Engineer: The target is shikimate kinase, with this sequence: MRLIVIHGPAASGKLTVAKELAALTGLPLFHNHLVVDALLSVFRFGSPAFVELREKIWMDVFAAAAAENRSLIFTFHPEASVAPDFPARVAALVGGAGGQVDFVALTCAPDIIETRIEAPARQASGKLSSLALYNELEAKGAFAYPPLPPAAVEIDSGTTEPDEAARLIRETLGLR

The starting design is a 67-residue minibinder: GEAARQERARIQRELIRLMKTHPKFAAILEAEGFDENDPSGDEESYQFLIDLFLFFLDVREEEAAAQ

A model of the two together, with the target as the first chain:
């Protein structure tokens, strides 16, 4: 089985590319928003229980998928509430069960990220700008996360349409 | 120190104001008792709002792409 982990910064199109890949390959998509929404029905965002159960659900789904020889797509945004060793532990878990983890890195030019953070509407009335906050926090190192394992595929999502990105991922990883 | 706390409180206020513009995030912030007029400046609340902000940006991007 294959676990395909699509990761990238905010506004890089992780979920859009993942949905196109799922449609193209027929592989199930297990994206992080599903887990977050389930946990928010009971637990406070970022609470100890939320963080613990989020990772447990991720890991238990990956273990069960590997045991059934079931390939899947997962989307991941590296951020401070995720354990720094999580990607390595995923690779060890899936690899130990005879599967393979393929990391897909999405990159996006800063000027395109800026446009996407400000969409759908600019703050014409003098309201706060998401971009100004993002840039200030990034400059302060607020989004720091250890390097992920080497990517099997790197895609510039700013210059590559989501359907083309999905075709490139499928071809490069040898997916049917 | 006090200067760092005031800077965190400023950023907390900005994050709360921004994320309250989205119904899902307004509900989360209300449930957590965050008030843009009384930011604590403490590190735990600051980190919570930063983590929530990253999720907010992803949700907004997905909603924009779906249109």
């Amino acid at each position: 089985m294959r676990l395909i982990v699509i990761h990238g910064p905010a506004a890089s199109g992780k979920l859009t590319v993942a949905k196109e890949l799922a449609a193209l390959t027929g592989l199930p998509l297990f994206h992080n928003h599903l887990v977050v929404d389930a946990l928010l029905s009971v637990f406070r965002f970022g609470s100890p229980a939320f963080v613990e159960l989020r990772e447990k659900i991720w890991m238990d789904v990956f273990a069960a998928a590997a045991a059934e020889n079931r390939s899947l797509i997962f989307t991941f945004h590296p951020e401070a509430s995720v354990a720094p060793d999580f990607p390595a532990r995923v690779a060890a878990l899936v690899g130990g069960a005879g599967g393979q983890v393929d990391f897909v890195a999405l990159t996006c030019a800063p000027d395109i990220i800026e446009t996407r953070i400000e969409a759908p509407a600019r703050q014409a009335s003098g309201k706060l700008s998401s971009l100004a906050l993002y840039n200030e926090l990034e400059a302060k190192g607020a989004f720091a996360y250890p390097p992920l394992p080497p990517a099997a595929v790197e895609i510039d999502s700013g210059t590559t349409e989501p359907d083309e990105a999905a075709r490139l991922i499928r071809e490069t990883l040898g997916l049917r | 120190g006090e200067a760092a706390r005031q800077e965190r409180a400023r950023i907390q206020r900005e994050l709360i104001r921004l994320m309250k513009t989205h119904p899902k995030f307004a509900a989360i912030l209300e449930a957590e008792g965050f008030d843009e007029n009384d930011p604590s400046g403490d590190e735990e609340s600051y980190q919570f709002l930063i983590d929530l902000f990253l999720f907010f940006l992803d949700v907004r991007e997905e909603e924009a792409a779906a249109q």

What does the site look like?

Analyst: It includes a nonpolar patch around target L133, L137 and F143, a loop around A11 with K14 nearby, and a loop carrying R44, F45 and G46. The binder's third helix spans these regions, flanked by its first and second helices. All structures and binding effects here are computed, and only experiments could confirm them.

Engineer: Before I order F to Y at position 55, does it hurt binding?

Analyst: No, it's predicted to be essentially neutral. In helix 3, either ring rests against target H33, V36 and F45. The new hydroxyl adds a hydrogen bond to target D37 without evident benefit, so F55 stays.

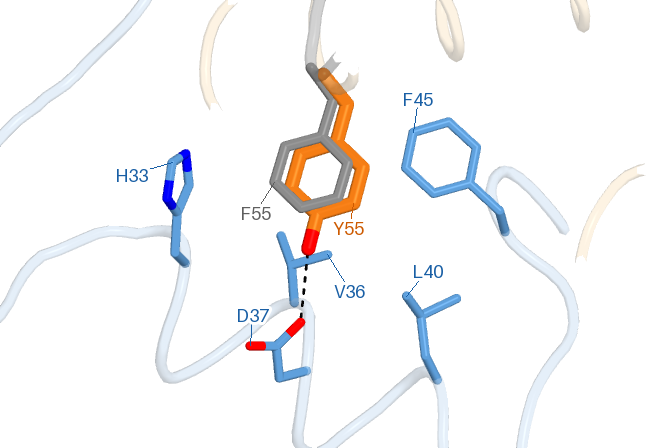
F to Y at position 55, with the old side chain gray, the new one orange, and target H33, V36, D37 and F45 blue. Dashes in these pictures mark polar contacts in a single prediction; the text goes by what most predictions agree on, which may be fewer bonds.

Engineer: Does K to Y at position 24 make a poorer binder?

Analyst: No, an equivalent one in the predictions. This helix 2 lysine forms a salt bridge with target D37, while tyrosine lies against D37 and hydrogen bonds to it, apparently an even trade. K24 stays.

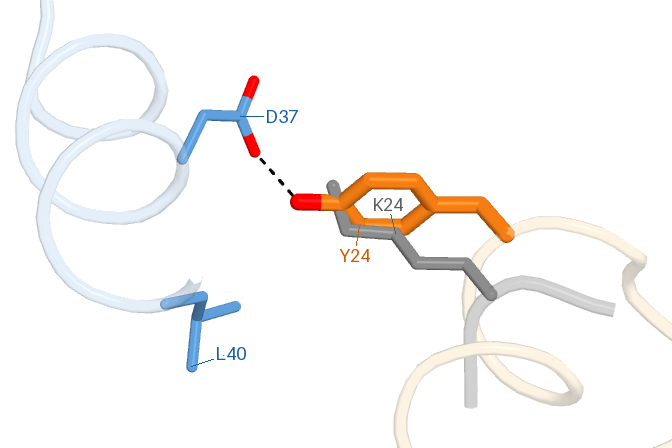
K to Y at position 24, beside target D37 and L40.

Engineer: Rate E to G at position 32 as positive, negative or null for affinity.

Analyst: Positive, by the computed estimate. The helix 2 glutamate leans on target R44 and forms a salt bridge, whereas glycine hardly reaches it. Meanwhile binder I28 gains contact with target F45, and binder F48 with target G46, though some contacts elsewhere drop out. Removing the side chain may let the binder settle against this loop. This becomes the working design.

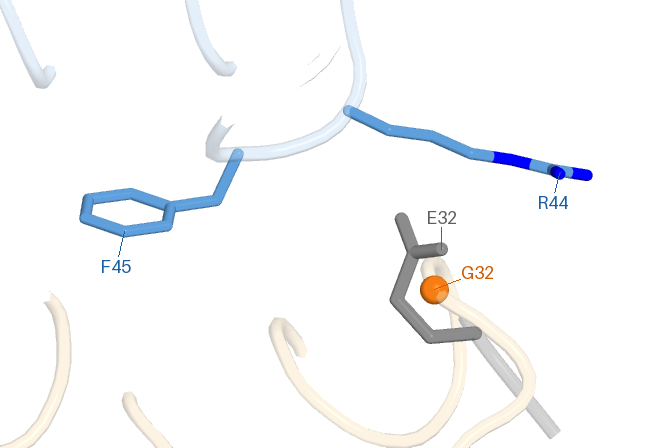
E to G at position 32, near target R44 and F45.

Engineer: Hypothetically, would L to Y at position 57 make binding worse or better?

Analyst: Neither, as modelled. The helix 3 leucine touches target A10, I117 and Y134. Tyrosine keeps those, reaches target A11 and hydrogen bonds to target E114. There seems to be room for a ring but no reward, so L57 stays.

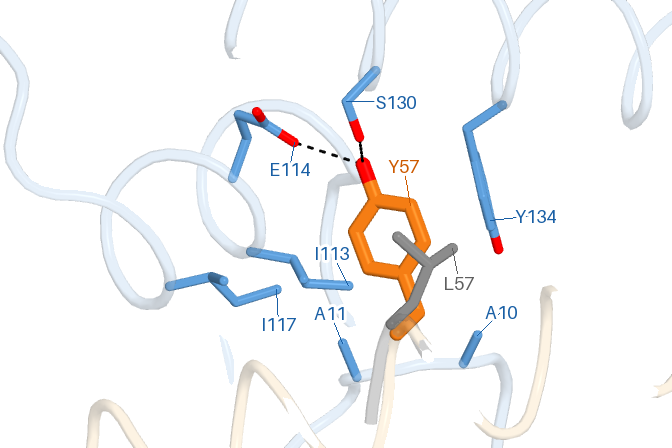
L to Y at position 57, among target A10, A11, E114, I117 and Y134.

Engineer: Is E to M at position 14 worth pursuing?

Analyst: Not for binding, which is predicted to be unchanged. Both side chains reach target L133 from helix 1. Methionine removes a negative charge near target E136, but that relief alone appears insufficient, and the mutation is set aside.

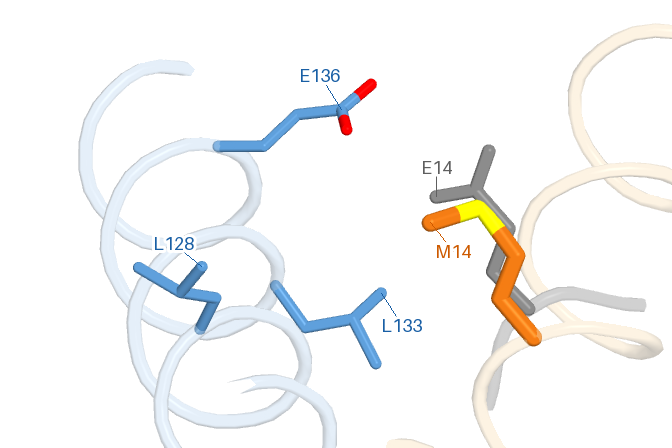
E to M at position 14, near target L128, L133 and E136.

Engineer: If I order I to V at position 50 with D to P at position 51, does binding suffer?

Analyst: No, the pair is computed to be about neutral. In helix 3, valine keeps target L137 and F143 but loses A142. Proline touches target E79 and S81, giving up aspartate's hydrogen bonds to A80 and S81 along with its like charge near E79. Those effects may cancel. Neither mutation is kept.

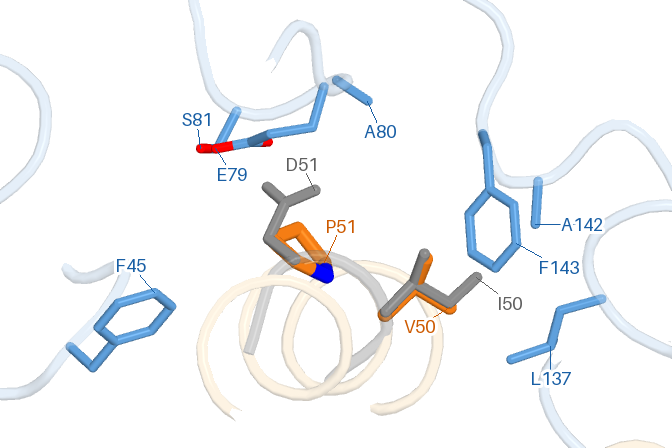
I to V at position 50 and D to P at position 51, with target E79, S81, L137 and F143.

Engineer: Is the design with L to S at position 54 and D to L at position 58 a poorer binder?

Analyst: Yes, it's predicted to be poorer. Binder L54 sits against target H77 and F143, which serine only grazes. Binder D58, one turn along helix 3, forms a salt bridge with target K14 and hydrogen bonds to H77 and the A11 backbone, none of which leucine can do. Either loss could be responsible, and both original residues stay.

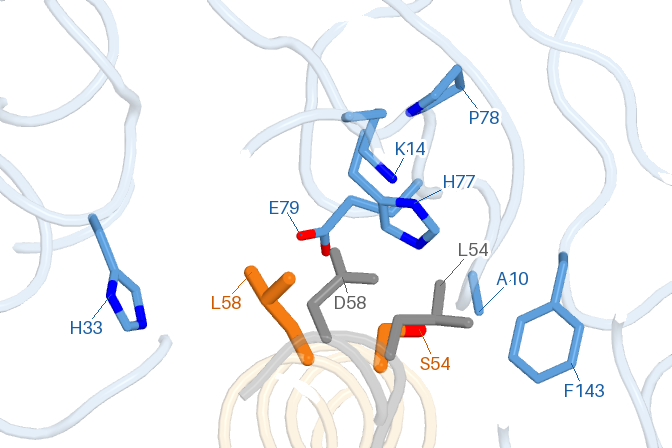
L to S at position 54 and D to L at position 58, with target K14, H33, H77 and F143.

Engineer: How do you rate I to V at position 28 with F to P at position 55?

Analyst: Negative for predicted affinity. In helix 2, valine keeps target L40 but loses F45. Proline gives up the ring's packing against target H33 and V36 and may distort helix 3 at this point, although the two mutations' effects can't be separated. Both are dropped.

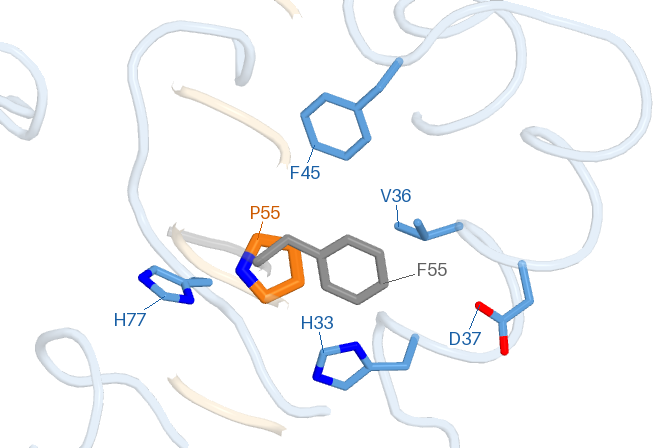
F to P at position 55, near target H33, V36 and H77.

Engineer: Would F to Q at position 55 with R to K at position 60 make binding worse or better?

Analyst: Neither, the predictions say. Glutamine retains target H33 but not V36, and lysine loses arginine's contact with target P120 without finding a steady partner. Position 55 apparently can do without a ring. The working design is unchanged.

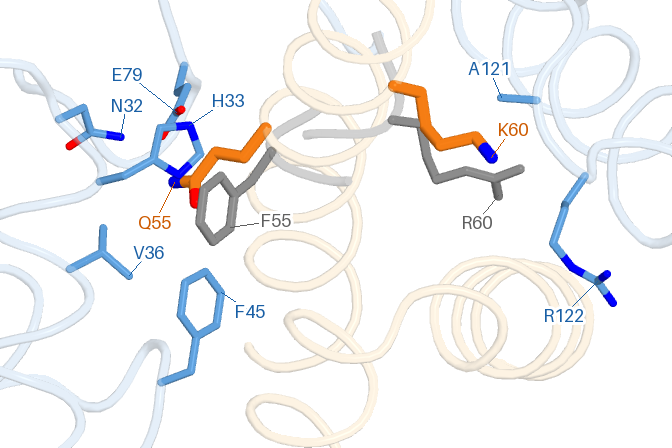
F to Q at position 55 and R to K at position 60, with target H33, V36, A121 and R122.

Engineer: Is E to F at position 7 worth following up?

Analyst: Not for binding, which is expected to stay level. This helix 1 glutamate pairs with target K140 but also sits near the negative E136. Phenylalanine simply rests against K140, so it may shed an attraction and a repulsion together. E7 stays.

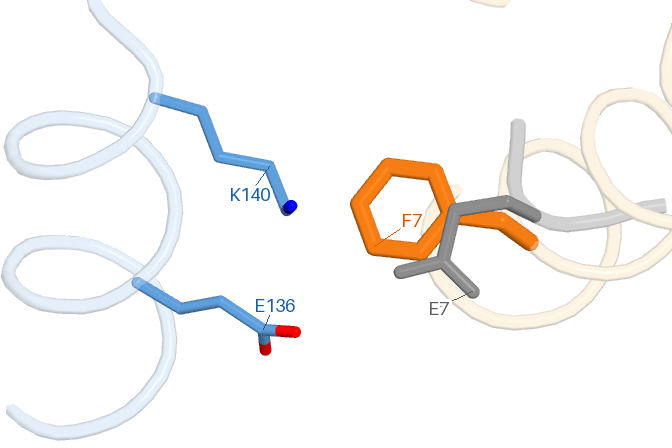
E to F at position 7, beside target E136 and K140.

Engineer: Before R to L at position 60 goes on the order sheet, does it hurt binding?

Analyst: No, it's essentially neutral as modelled. Leucine touches target P120 as arginine does, suggesting that a positive charge matters little this late in helix 3. R60 stays.

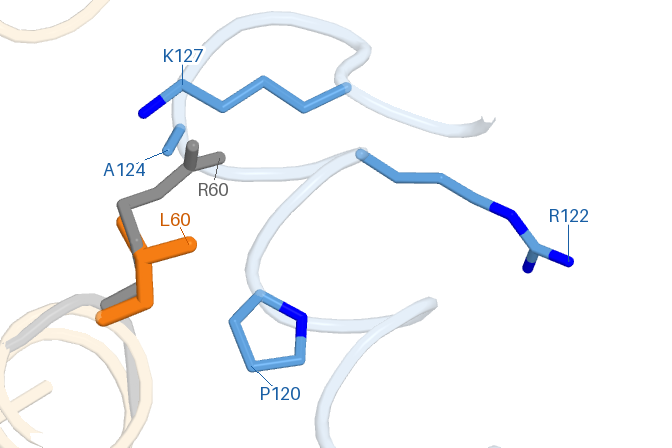
R to L at position 60, near target P120 and A124.

Engineer: Does L to W at position 15 give a poorer binder than the working design?

Analyst: Yes, predicted binding is weaker. The binder's helix 1 leucine contacts target L133, while tryptophan meets target L137 and F143 instead. Its bulk may fit this patch less well despite being nonpolar. The leucine stays.

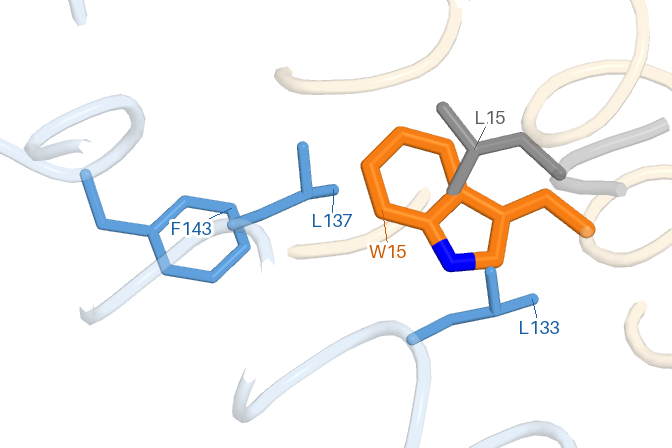
L to W at position 15, with target L133, L137 and F143.

Engineer: Rate E to L at position 14 together with E to Q at position 61.

Analyst: Positive for computed affinity. Leucine keeps target L133, adds L128 and removes the negative charge near E136. In helix 3, glutamine touches target A11 just as glutamate does. Since methionine at 14 changes little, the gain might come from leucine's shape, from neutralizing position 61, or from both. The pair enters the working design.

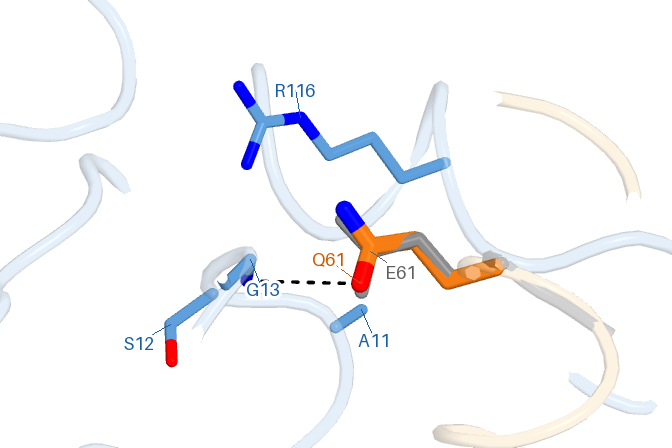
E to Q at position 61, near target A11, G13 and R116.

Engineer: Hypothetically, is binding worse or better with F to Y at position 48?

Analyst: Worse, in the predictions. This helix 3 phenylalanine lies against target G46. Tyrosine adds a hydrogen bond to that backbone and contact with target S47, while a backbone hydrogen bond to target R44 shifts from binder A31 to G32. The contacts don't explain the decline. The mutation is dropped.

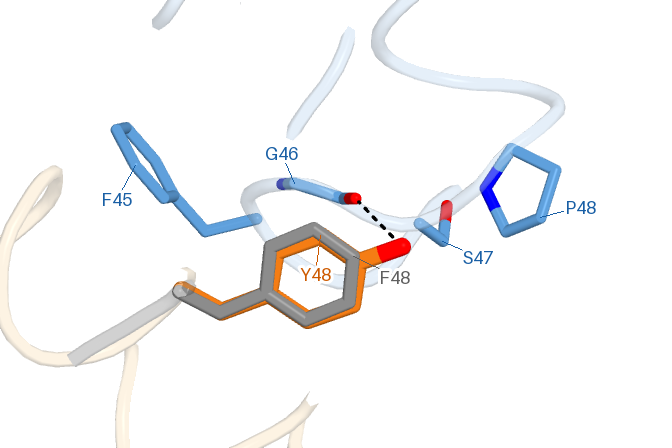
F to Y at position 48, beside target F45, G46 and S47.

Engineer: Is G to E at position 32 worth pursuing?

Analyst: No, it's predicted to bind far worse. Glutamate restores the salt bridge to target R44 that glycine lacks. However, binder A31 loses its hydrogen bond to R44, binder F48 leaves target G46, and binder D51 loses its hydrogen bond to target A80. One salt bridge seems to cost the surrounding fit, so G32 stays.

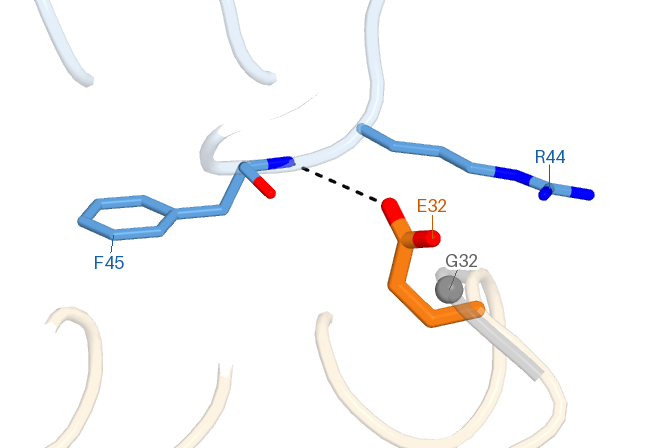
G to E at position 32, near target R44 and F45.

Engineer: Before I order Y to F at position 46 with F to L at position 53, do they hurt?

Analyst: Yes, modelled binding suffers. Either ring at binder position 46 only brushes target L137. Further along helix 3, F53 contacts target L133, Y134, L137 and F143, and leucine retains only F143. That makes position 53 the likelier cause, though it isn't isolated. Neither mutation is kept.

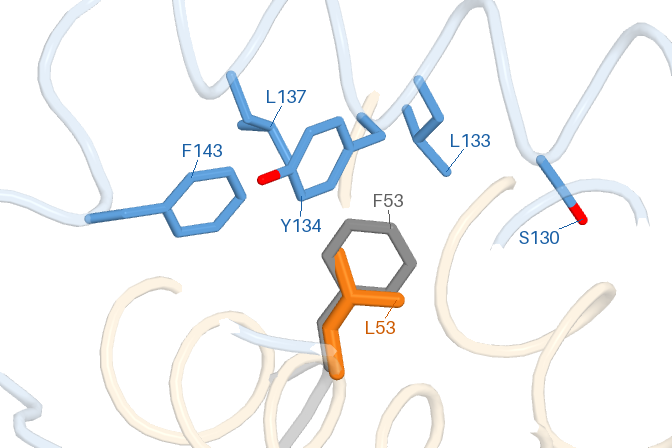
F to L at position 53, among target L133, Y134, L137 and F143.

Engineer: Does F to I at position 48 make a poorer binder?

Analyst: No, it's predicted to be a far better one. Where phenylalanine touches target G46, isoleucine engages both F45 and G46, and binder D51 also reaches target F45. A compact, branched side chain may fit this loop better than either aromatic ring. The mutation is kept.

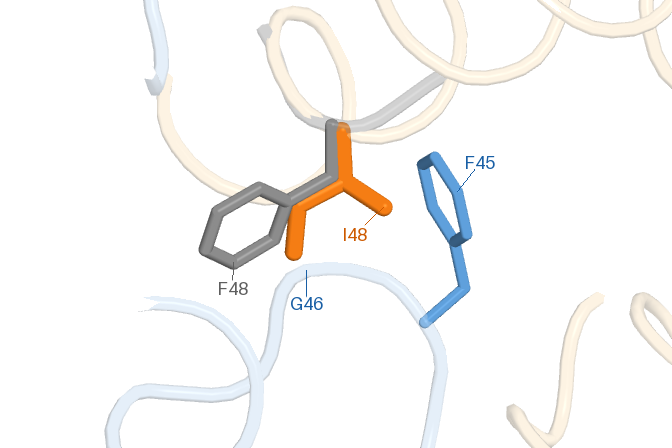
F to I at position 48, beside target F45 and G46.

Engineer: Which design ranks highest overall?

Analyst: The one carrying L14, G32, I48 and Q61, which has a confidently modelled interface and far better predicted binding than the start: GEAARQERARIQRLLIRLMKTHPKFAAILEAGGFDENDPSGDEESYQILIDLFLFFLDVRQEEAAAQ

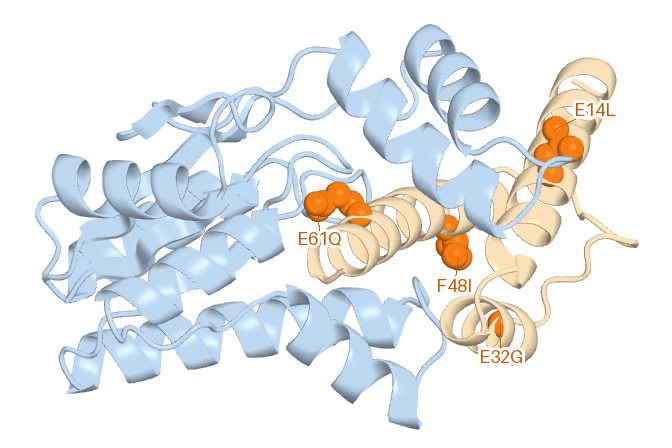
The whole final complex, with the target pale blue, the binder pale orange, and side chains that differ from the start as orange spheres.

Engineer: What does this target want from a binder?

Analyst: The predictions most clearly favor a close fit at the target's R44 to G46 loop, with glycine at binder position 32 and isoleucine at 48. At the nonpolar patch they favor leucine over tryptophan at binder position 15. Paired mutations give less direct support for an aromatic ring at 53, leucine at 54, an aspartate at 58 facing target K14, and binder L14 together with Q61. Binder positions 7, 24, 57 and 60 tolerate the alternatives tried, and 55 accepts tyrosine or glutamine.

The predictions argue against glutamate at 32, tyrosine at 48, and proline at 55 combined with valine at 28. They also suggest judging any added hydrogen bond or salt bridge by the fit around it, since such a bond can accompany unchanged or weaker computed binding.